User: A phenylalanine stands amid lysines and an arginine on one helix of my target, an LTXXQ motif family protein from Flavobacterium. How do mutations affect a 71-residue minibinder designed against it?

Target: MKNFKLAFIITFLFALNSNKAVAQDNNKKEEMIEQMKIAKERLSLSEQQEFTFREITKRHATKLKEIKNSDDSKRDKFKKLKEIKETKDTEMKSFLSVEQYNIYLQMQEERKAQIKDKKRD

Starting binder: SDDDDDEDDDNAEERLERLLNSGMFDNFLEEIAEAIDELEANAGGSPSVSFWLYDLLDDFLDEIEERIRAA

A model of the two together, with the target as the first chain:
Amino acid sequence: MKNFKLAFIITFLFALNSNKAVAQDNNKKEEMIEQMKIAKERLSLSEQQEFTFREITKRHATKLKEIKNSDDSKRDKFKKLKEIKETKDTEMKSFLSVEQYNIYLQMQEERKAQIKDKKRD
Amino acid sequence: SDDDDDEDDDNAEERLERLLNSGMFDNFLEEIAEAIDELEANAGGSPSVSFWLYDLLDDFLDEIEERIRAA
């Protein structure tokens, strides 16, 4: 029994009826970026934390791009993605305060719910 | 009956292979590429695109793990 698939169908119905912000924008991705701006403000990152976060992300984005473009098998790509996630989670926990890290985790839960609501295409 | 981490691994590996060959993985790679393009195009210190990138990664990996272990 897959709760995510049922929630996925319910998400589609919500997207049709109650999701005016998505209907206003041409691109679901721009709407998600807008919501992530709000989440960023919830974290209240310092300038030093923003710089650290940007450097971490730049390194991981480079690795993700290499994985996507590589001739690696999909299985090997998946293993490398898991390594990036584990490294990223460790780094996030290390430079964020406990309060900020808890907010980051809450944002992940909110994004999971919103993604289910909006990804029906 | 079983010290069968091997048997569970075999079933999980088969499910993983099917999921990776599904449109789910291709969709994830497309979304990741779009987030990276936004990082590169609007790199004026926009942590929100960084959060978007990491949410895509986390959600994909969590979904795969759930589906591999679902019976």

Reply: All the structures and outcomes here come from computation, and none from measurement. That phenylalanine is the target's Phe78, part of a mostly helical site facing the binder's three helices. Each round mutates the best design so far and is compared with it.

User: What happens with L20W and F28I?

Reply: The pair is expected to hurt badly. In the binder's first helix, Leu20 lies against the target's Lys74, Arg75 and Phe78, whereas tryptophan reaches only Lys74. Binder position 28, in the second helix, gives up the target's Leu81 for Ile9, and the binder settles differently. Losing two hydrophobic contacts is a plausible cause, though the mutations cannot be judged separately.

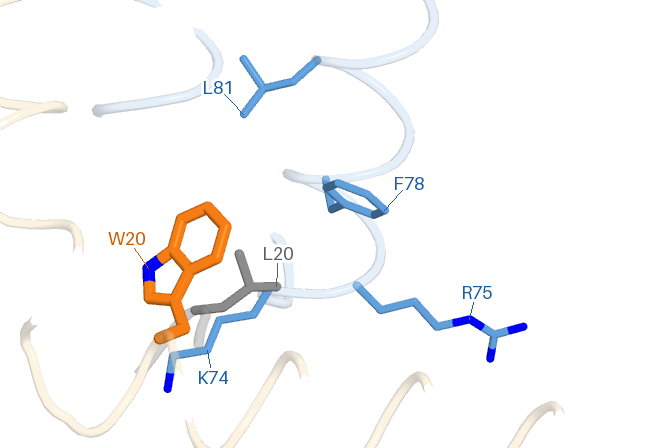
L20W is shown near the target's Lys74, Arg75, Phe78 and Leu81, with the old side chain gray, the new one orange and target residues blue. Here and below, any dashes link polar atoms that lie close in one sampled model; some don't hold up in repeat predictions, and the text doesn't count them.

User: What about L53A and L61V, in the third helix?

Reply: Together they are computed to be unfavorable. The binder's Leu53 rests on the target's Ala61 and Leu64, which alanine is too short to hold. Valine at binder position 61 keeps the target's Phe78, Leu81 and Lys85 but misses Lys82. Both mutations remove hydrophobic bulk, probably loosening the fit.

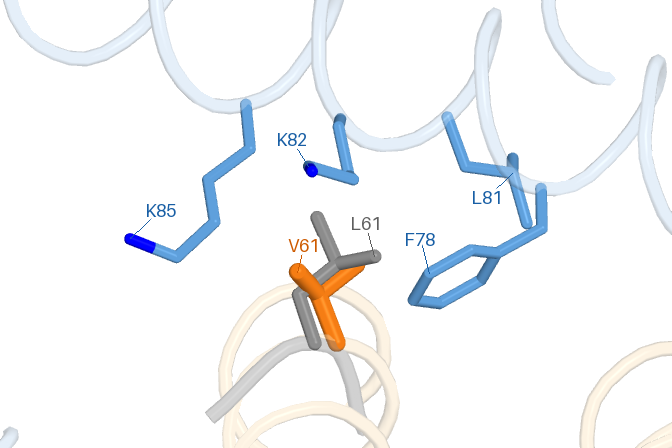
L61V appears beside the target's Phe78, Leu81, Lys82 and Lys85.

User: And L61V combined with E40D and D58R?

Reply: Little change is expected, so the starting design stays. The binder's shorter Asp40 loses the salt bridge to the target's Lys65. Its Arg58 gives up bridges to the target's Lys85 and Lys88 but still hydrogen-bonds to Gln108. Valine keeps all four of the leucine's partners this time, hinting that L53A is the costlier half of the previous round.

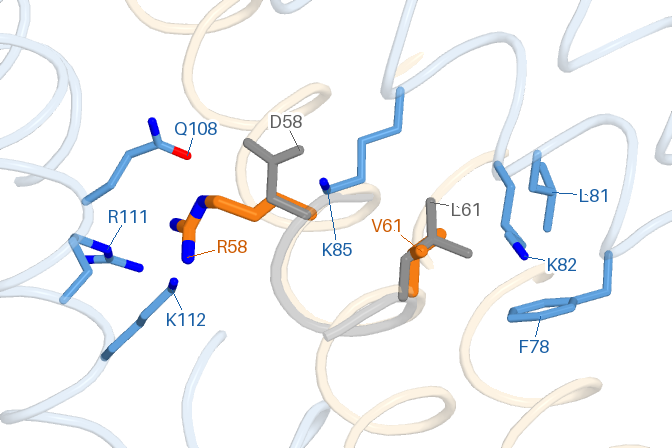
D58R and L61V are drawn with target residues including Phe78, Lys85, Gln108 and Arg111.

User: How do N21R, W52V and D55T fare?

Reply: This set is expected to hurt. The binder's Trp52 spreads over the target's Lys29, Met32 and Ile33, while valine meets only Gln35. Binder Thr55 keeps the target's Arg111 but loses Met36, and binder position 21 only grazes Lys74 either way. The binder also moves, perhaps because two small, branched residues cannot cover this methionine-rich patch.

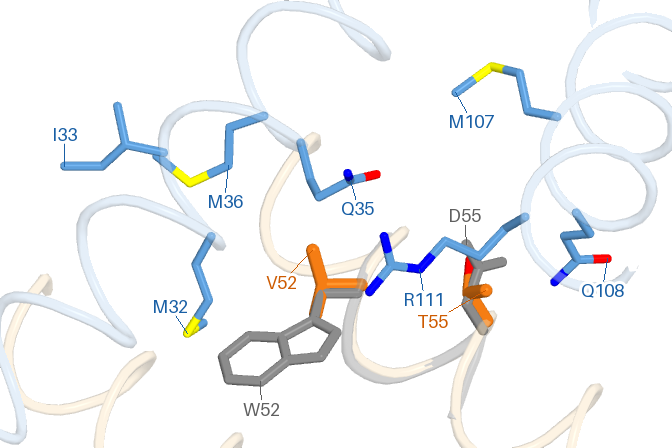
W52V and D55T are shown around the target's Met32, Ile33, Gln35, Met36 and Arg111.

User: What do G45N, F60H and R67F do?

Reply: The computed effect is unfavorable. The binder's Phe60 meets the target's Phe78, a contact the more polar histidine does not maintain. Binder loop position 45 still just brushes the target's Arg54, and binder position 67 has no lasting partner before or after. The lost aromatic pairing is the likeliest explanation, though it is not isolated.

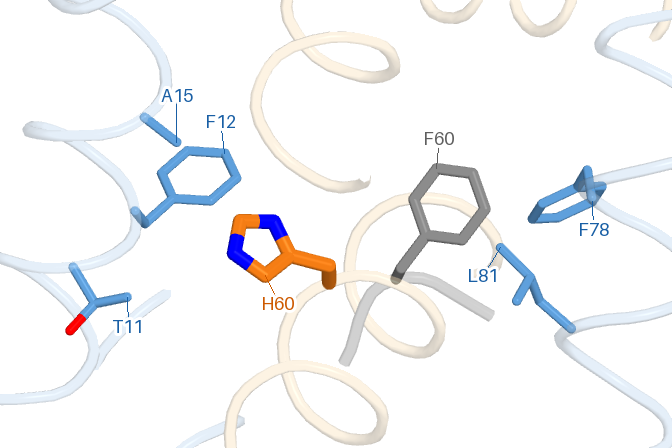
F60H is pictured with target residues including Phe78 and Leu81.

User: How about E34S, A43G and D59P?

Reply: These are expected to hurt. Binder positions 34 and 43 lose only faint contacts with the target's Lys29 and Arg54, and binder Pro59 still touches the target's Ile115. However, proline lacks the backbone hydrogen a helix needs. It may distort the third helix, which would fit the binder's Trp52 slipping off the target's Lys29 and Ile33.

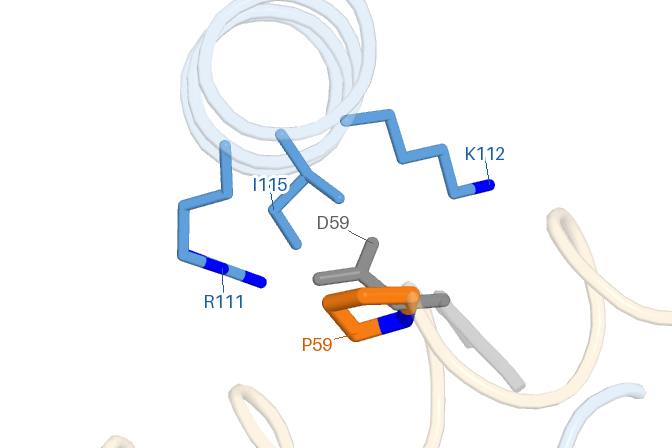
D59P is shown by the target's Arg111, Lys112 and Ile115.

User: What comes of Y54L with R67Q?

Reply: They are computed to be roughly neutral and are not kept. The binder's Tyr54 touches the target's Phe53, Thr57, His60 and Lys88, hydrogen-bonding to Thr57. Leucine retains just Phe53 and Lys88, while binder Gln67 skims the target's Lys119. A new hydrogen bond from the binder's Asp58 to the target's Tyr104 may offset the losses.

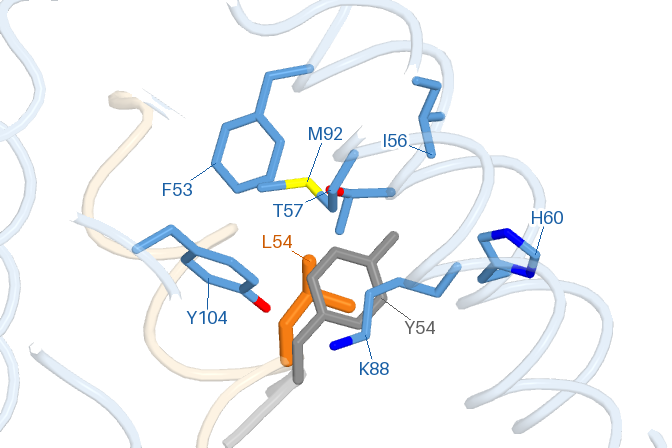
Y54L appears among the target's Phe53, Thr57, His60 and Lys88.

User: And E13I, D58V and A70E?

Reply: No real difference is expected, so none carries forward. Binder position 13 loses its salt bridge to the target's Arg75. Binder Val58 leans on the target's Lys85 without the aspartate's bridges, and binder position 70 stays clear of the target. Exposed salt bridges compete with water, which may explain why these seem dispensable.

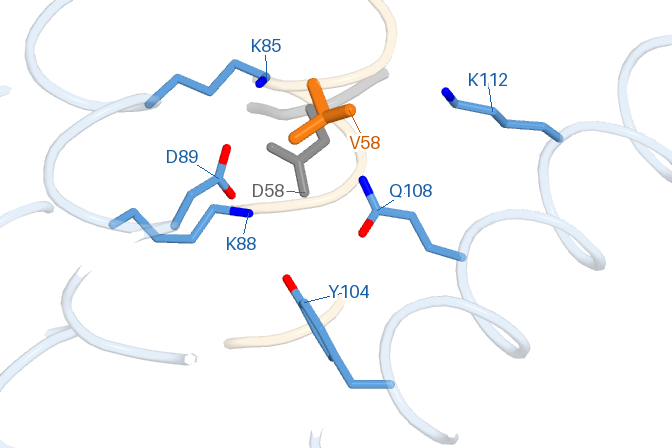
D58V is drawn near the target's Lys85, Lys88, Asp89 and Gln108.

User: What is the outcome for S50M and D55Q?

Reply: The pair is expected to help, and the result becomes the best design so far. The binder's Met50 gives up serine's hydrogen bond to the target's Thr57 but lies along Phe53, Arg54 and Thr57. Binder Gln55 keeps the target's Met36 and Arg111. Methionine's longer, flexible chain plausibly buries more surface, although either mutation could supply the gain.

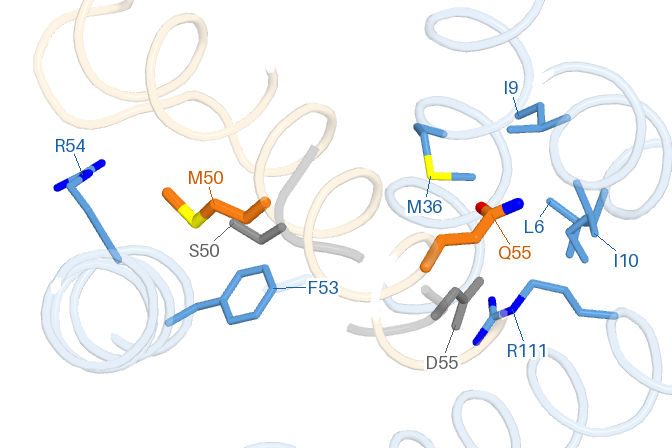
D55Q and S50M are shown with target residues including Met36, Phe53, Arg54 and Arg111.

User: On that design, what do L16F, E38D and F60A do?

Reply: They are computed to be strongly unfavorable. The binder's Phe16 keeps leucine's partners, the target's Arg75 and Phe78, and binder Asp38 still bridges to the target's Lys29. Binder Ala60 loses a light contact with the target's Phe78 and Leu81, and the binder's Phe28 also leaves Leu81. These changes hardly explain so large a drop; disturbed packing between the binder's helices is one possibility.

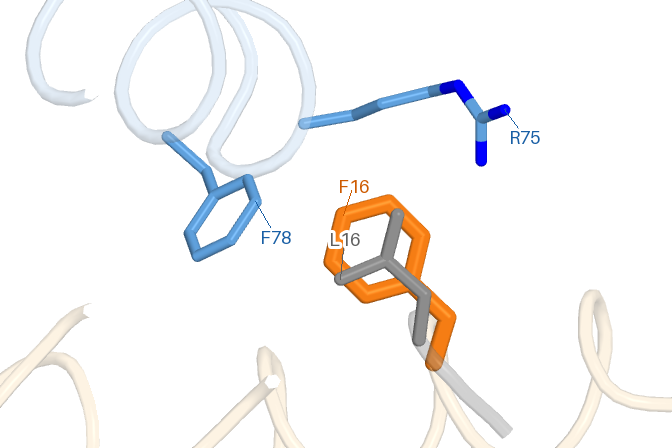
L16F is pictured against the target's Arg75 and Phe78.

User: What about E17L and L29A?

Reply: The expected effect is about even, and both are left behind. Binder Leu17 replaces a salt bridge to the target's Arg75 with nonpolar contact, which arginine's long stem allows. Binder Ala29 scarcely reaches the target's Lys68, where leucine sits firmly. Either both changes matter little, or they cancel.

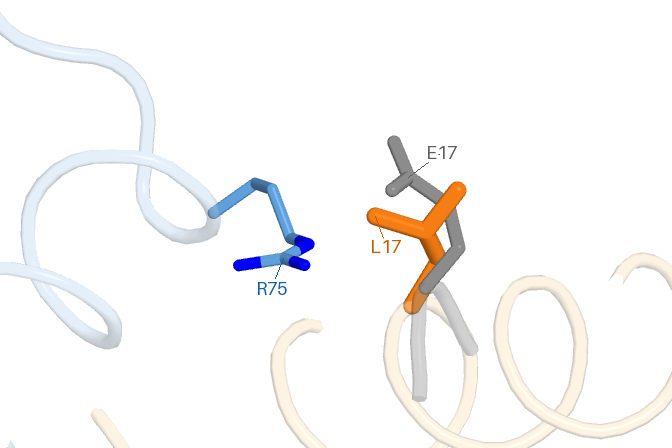
E17L is shown next to the target's Arg75.

User: And E38D with L57F?

Reply: A large unfavorable effect is computed. The binder's Asp38 now loses the bridge to the target's Lys29. Binder Phe57 adds the target's Leu64 and Ile84 to Leu81 and Lys85, but its neighbors suffer: binder Leu53, Tyr54 and Leu61 lose the target's Leu64, His60 and Lys82, respectively. The ring may wedge the surfaces apart despite its extra contacts.

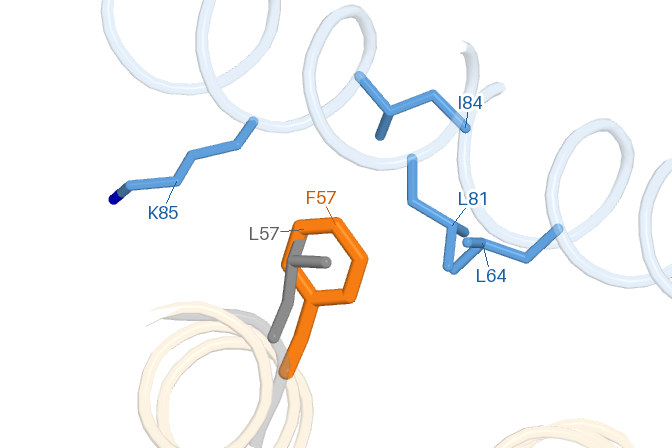
L57F appears among the target's Leu64, Leu81, Ile84 and Lys85.

User: How do F25L, E31R and E66I turn out?

Reply: These are expected to help, and all three join the best design so far. The binder's Leu25 keeps the target's Lys74 and Lys77 but releases Leu81, while binder position 31 remains off the interface. Binder Ile66 reaches the target's Ile115 and Lys116, where glutamate has no lasting partner, and binder Glu65 trades a bridge to the target's Lys82 for one to Lys112. Extending the hydrophobic face is an attractive explanation, but the credit stays with the group.

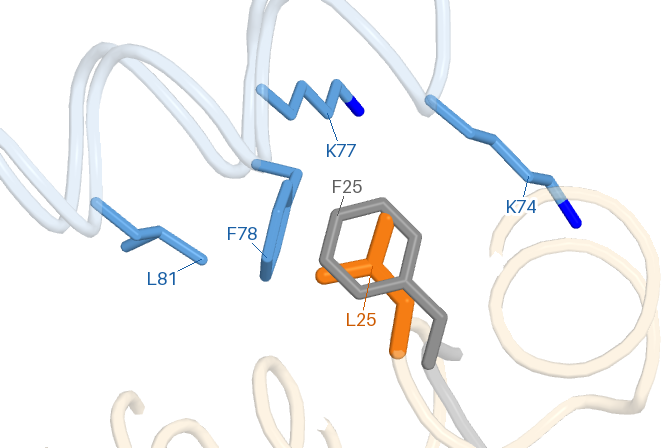
F25L is drawn with the target's Lys74, Lys77, Phe78 and Leu81.

User: What follows from P47V and S48E, where the third helix begins?

Reply: They are computed to make little difference and are not retained. The binder's Val47 adds the target's Phe53 to Lys40 and Glu50. Binder Glu48 keeps the target's Met36, adds Lys37 and bridges to Lys40. The new contacts do not explain why nothing is gained.

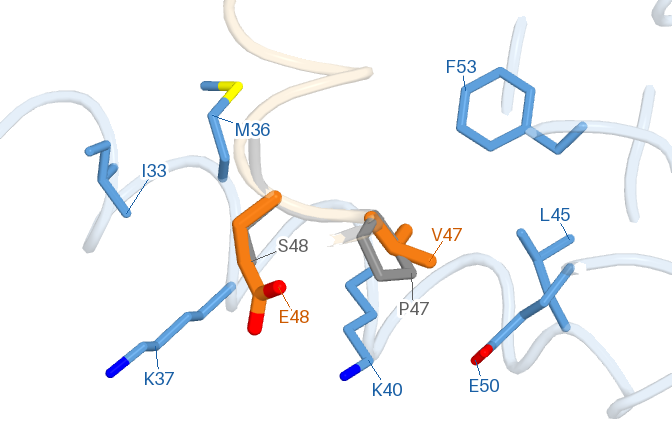
P47V and S48E are shown near the target's Met36, Lys37, Lys40, Glu50 and Phe53.

User: What about G45Q and F51M?

Reply: They are expected neither to help nor to hurt, so the design stands. Binder Gln45, like glycine, only brushes the target's Arg54. The binder's Met51 loses the target's Met36 but keeps Ala39, Lys40, Leu43 and Phe53, suggesting that this pocket accepts a large hydrophobic side chain without a ring.

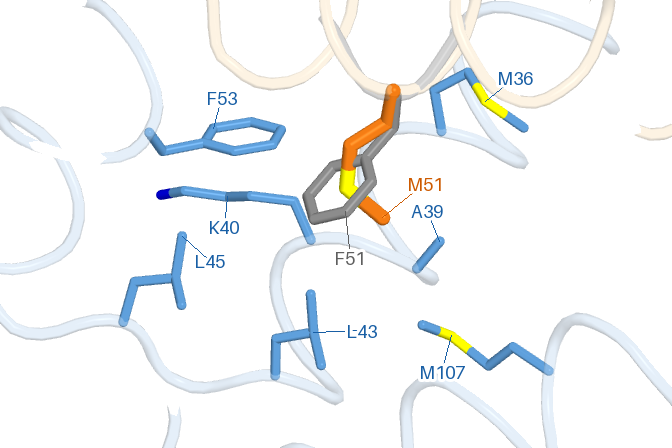
F51M is pictured among the target's Met36, Ala39, Lys40, Leu43 and Phe53.

User: And L20Q, N21Q and L57M?

Reply: The trio is expected to hurt severely. The binder's polar Gln20 holds only the target's Lys74, losing Arg75 and Phe78, and binder Gln21 drifts from Lys74. Binder Met57 keeps the target's Lys85 but exchanges Leu81 for Ile84. Leucine's shape may suit both positions 20 and 57, though neither is ever changed alone.

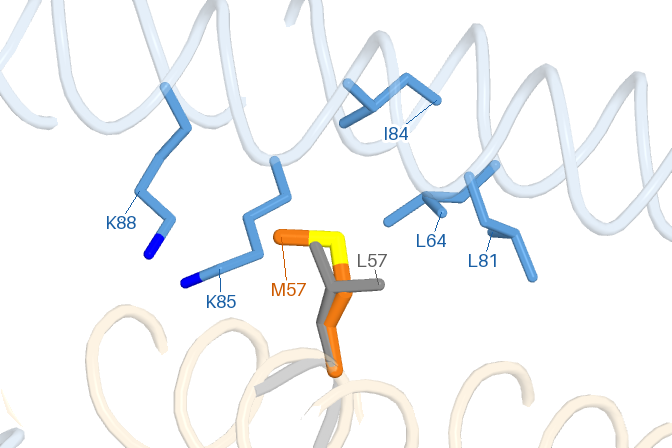
L57M is shown with the target's Leu64, Leu81, Ile84, Lys85 and Lys88.

User: Which design comes out best, and what does this target want?

Reply: The best carries F25L, E31R, S50M, D55Q and E66I. It is computed to be far more favorable than the start, with a confidently modelled interface.

Final binder: SDDDDDEDDDNAEERLERLLNSGMLDNFLERIAEAIDELEANAGGSPSVMFWLYQLLDDFLDEIEIRIRAA

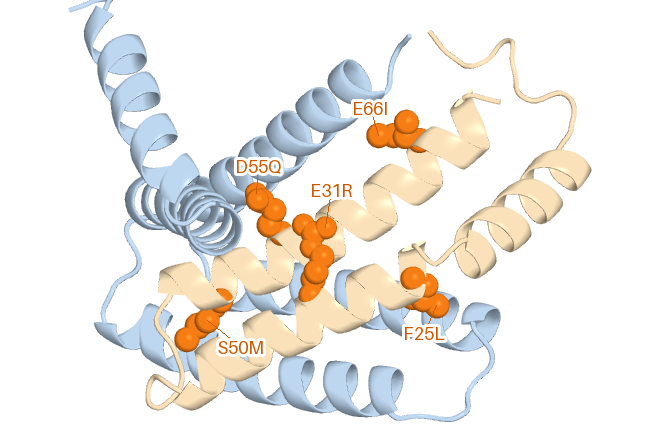
The whole final complex is shown with the target pale blue, the binder pale orange and side chains that differ from the start as orange spheres.

The predictions favor a long hydrophobic face. Around the target's Phe78, Leu81 and Leu64, they favor binder leucines at 16, 20, 53 and 57, phenylalanines at 28 and 60, and leucine or possibly valine at 61. Near the target's Met32, Met36 and Phe53, they favor Met50, phenylalanine or methionine at 51, Trp52 and Gln55. Binder Ile66 extends this face to the target's Ile115. Acidic binder residues complement the surrounding lysines and arginines, but the salt bridges at 13, 17, 40 and 58 appear replaceable.

Because the mutations come in groups, these preferences are inferences. The predictions argue against shrinking binder positions 52, 53 or 60, making 20 or 60 polar, putting proline in the middle of the third helix, or forcing larger side chains into 20 and 57.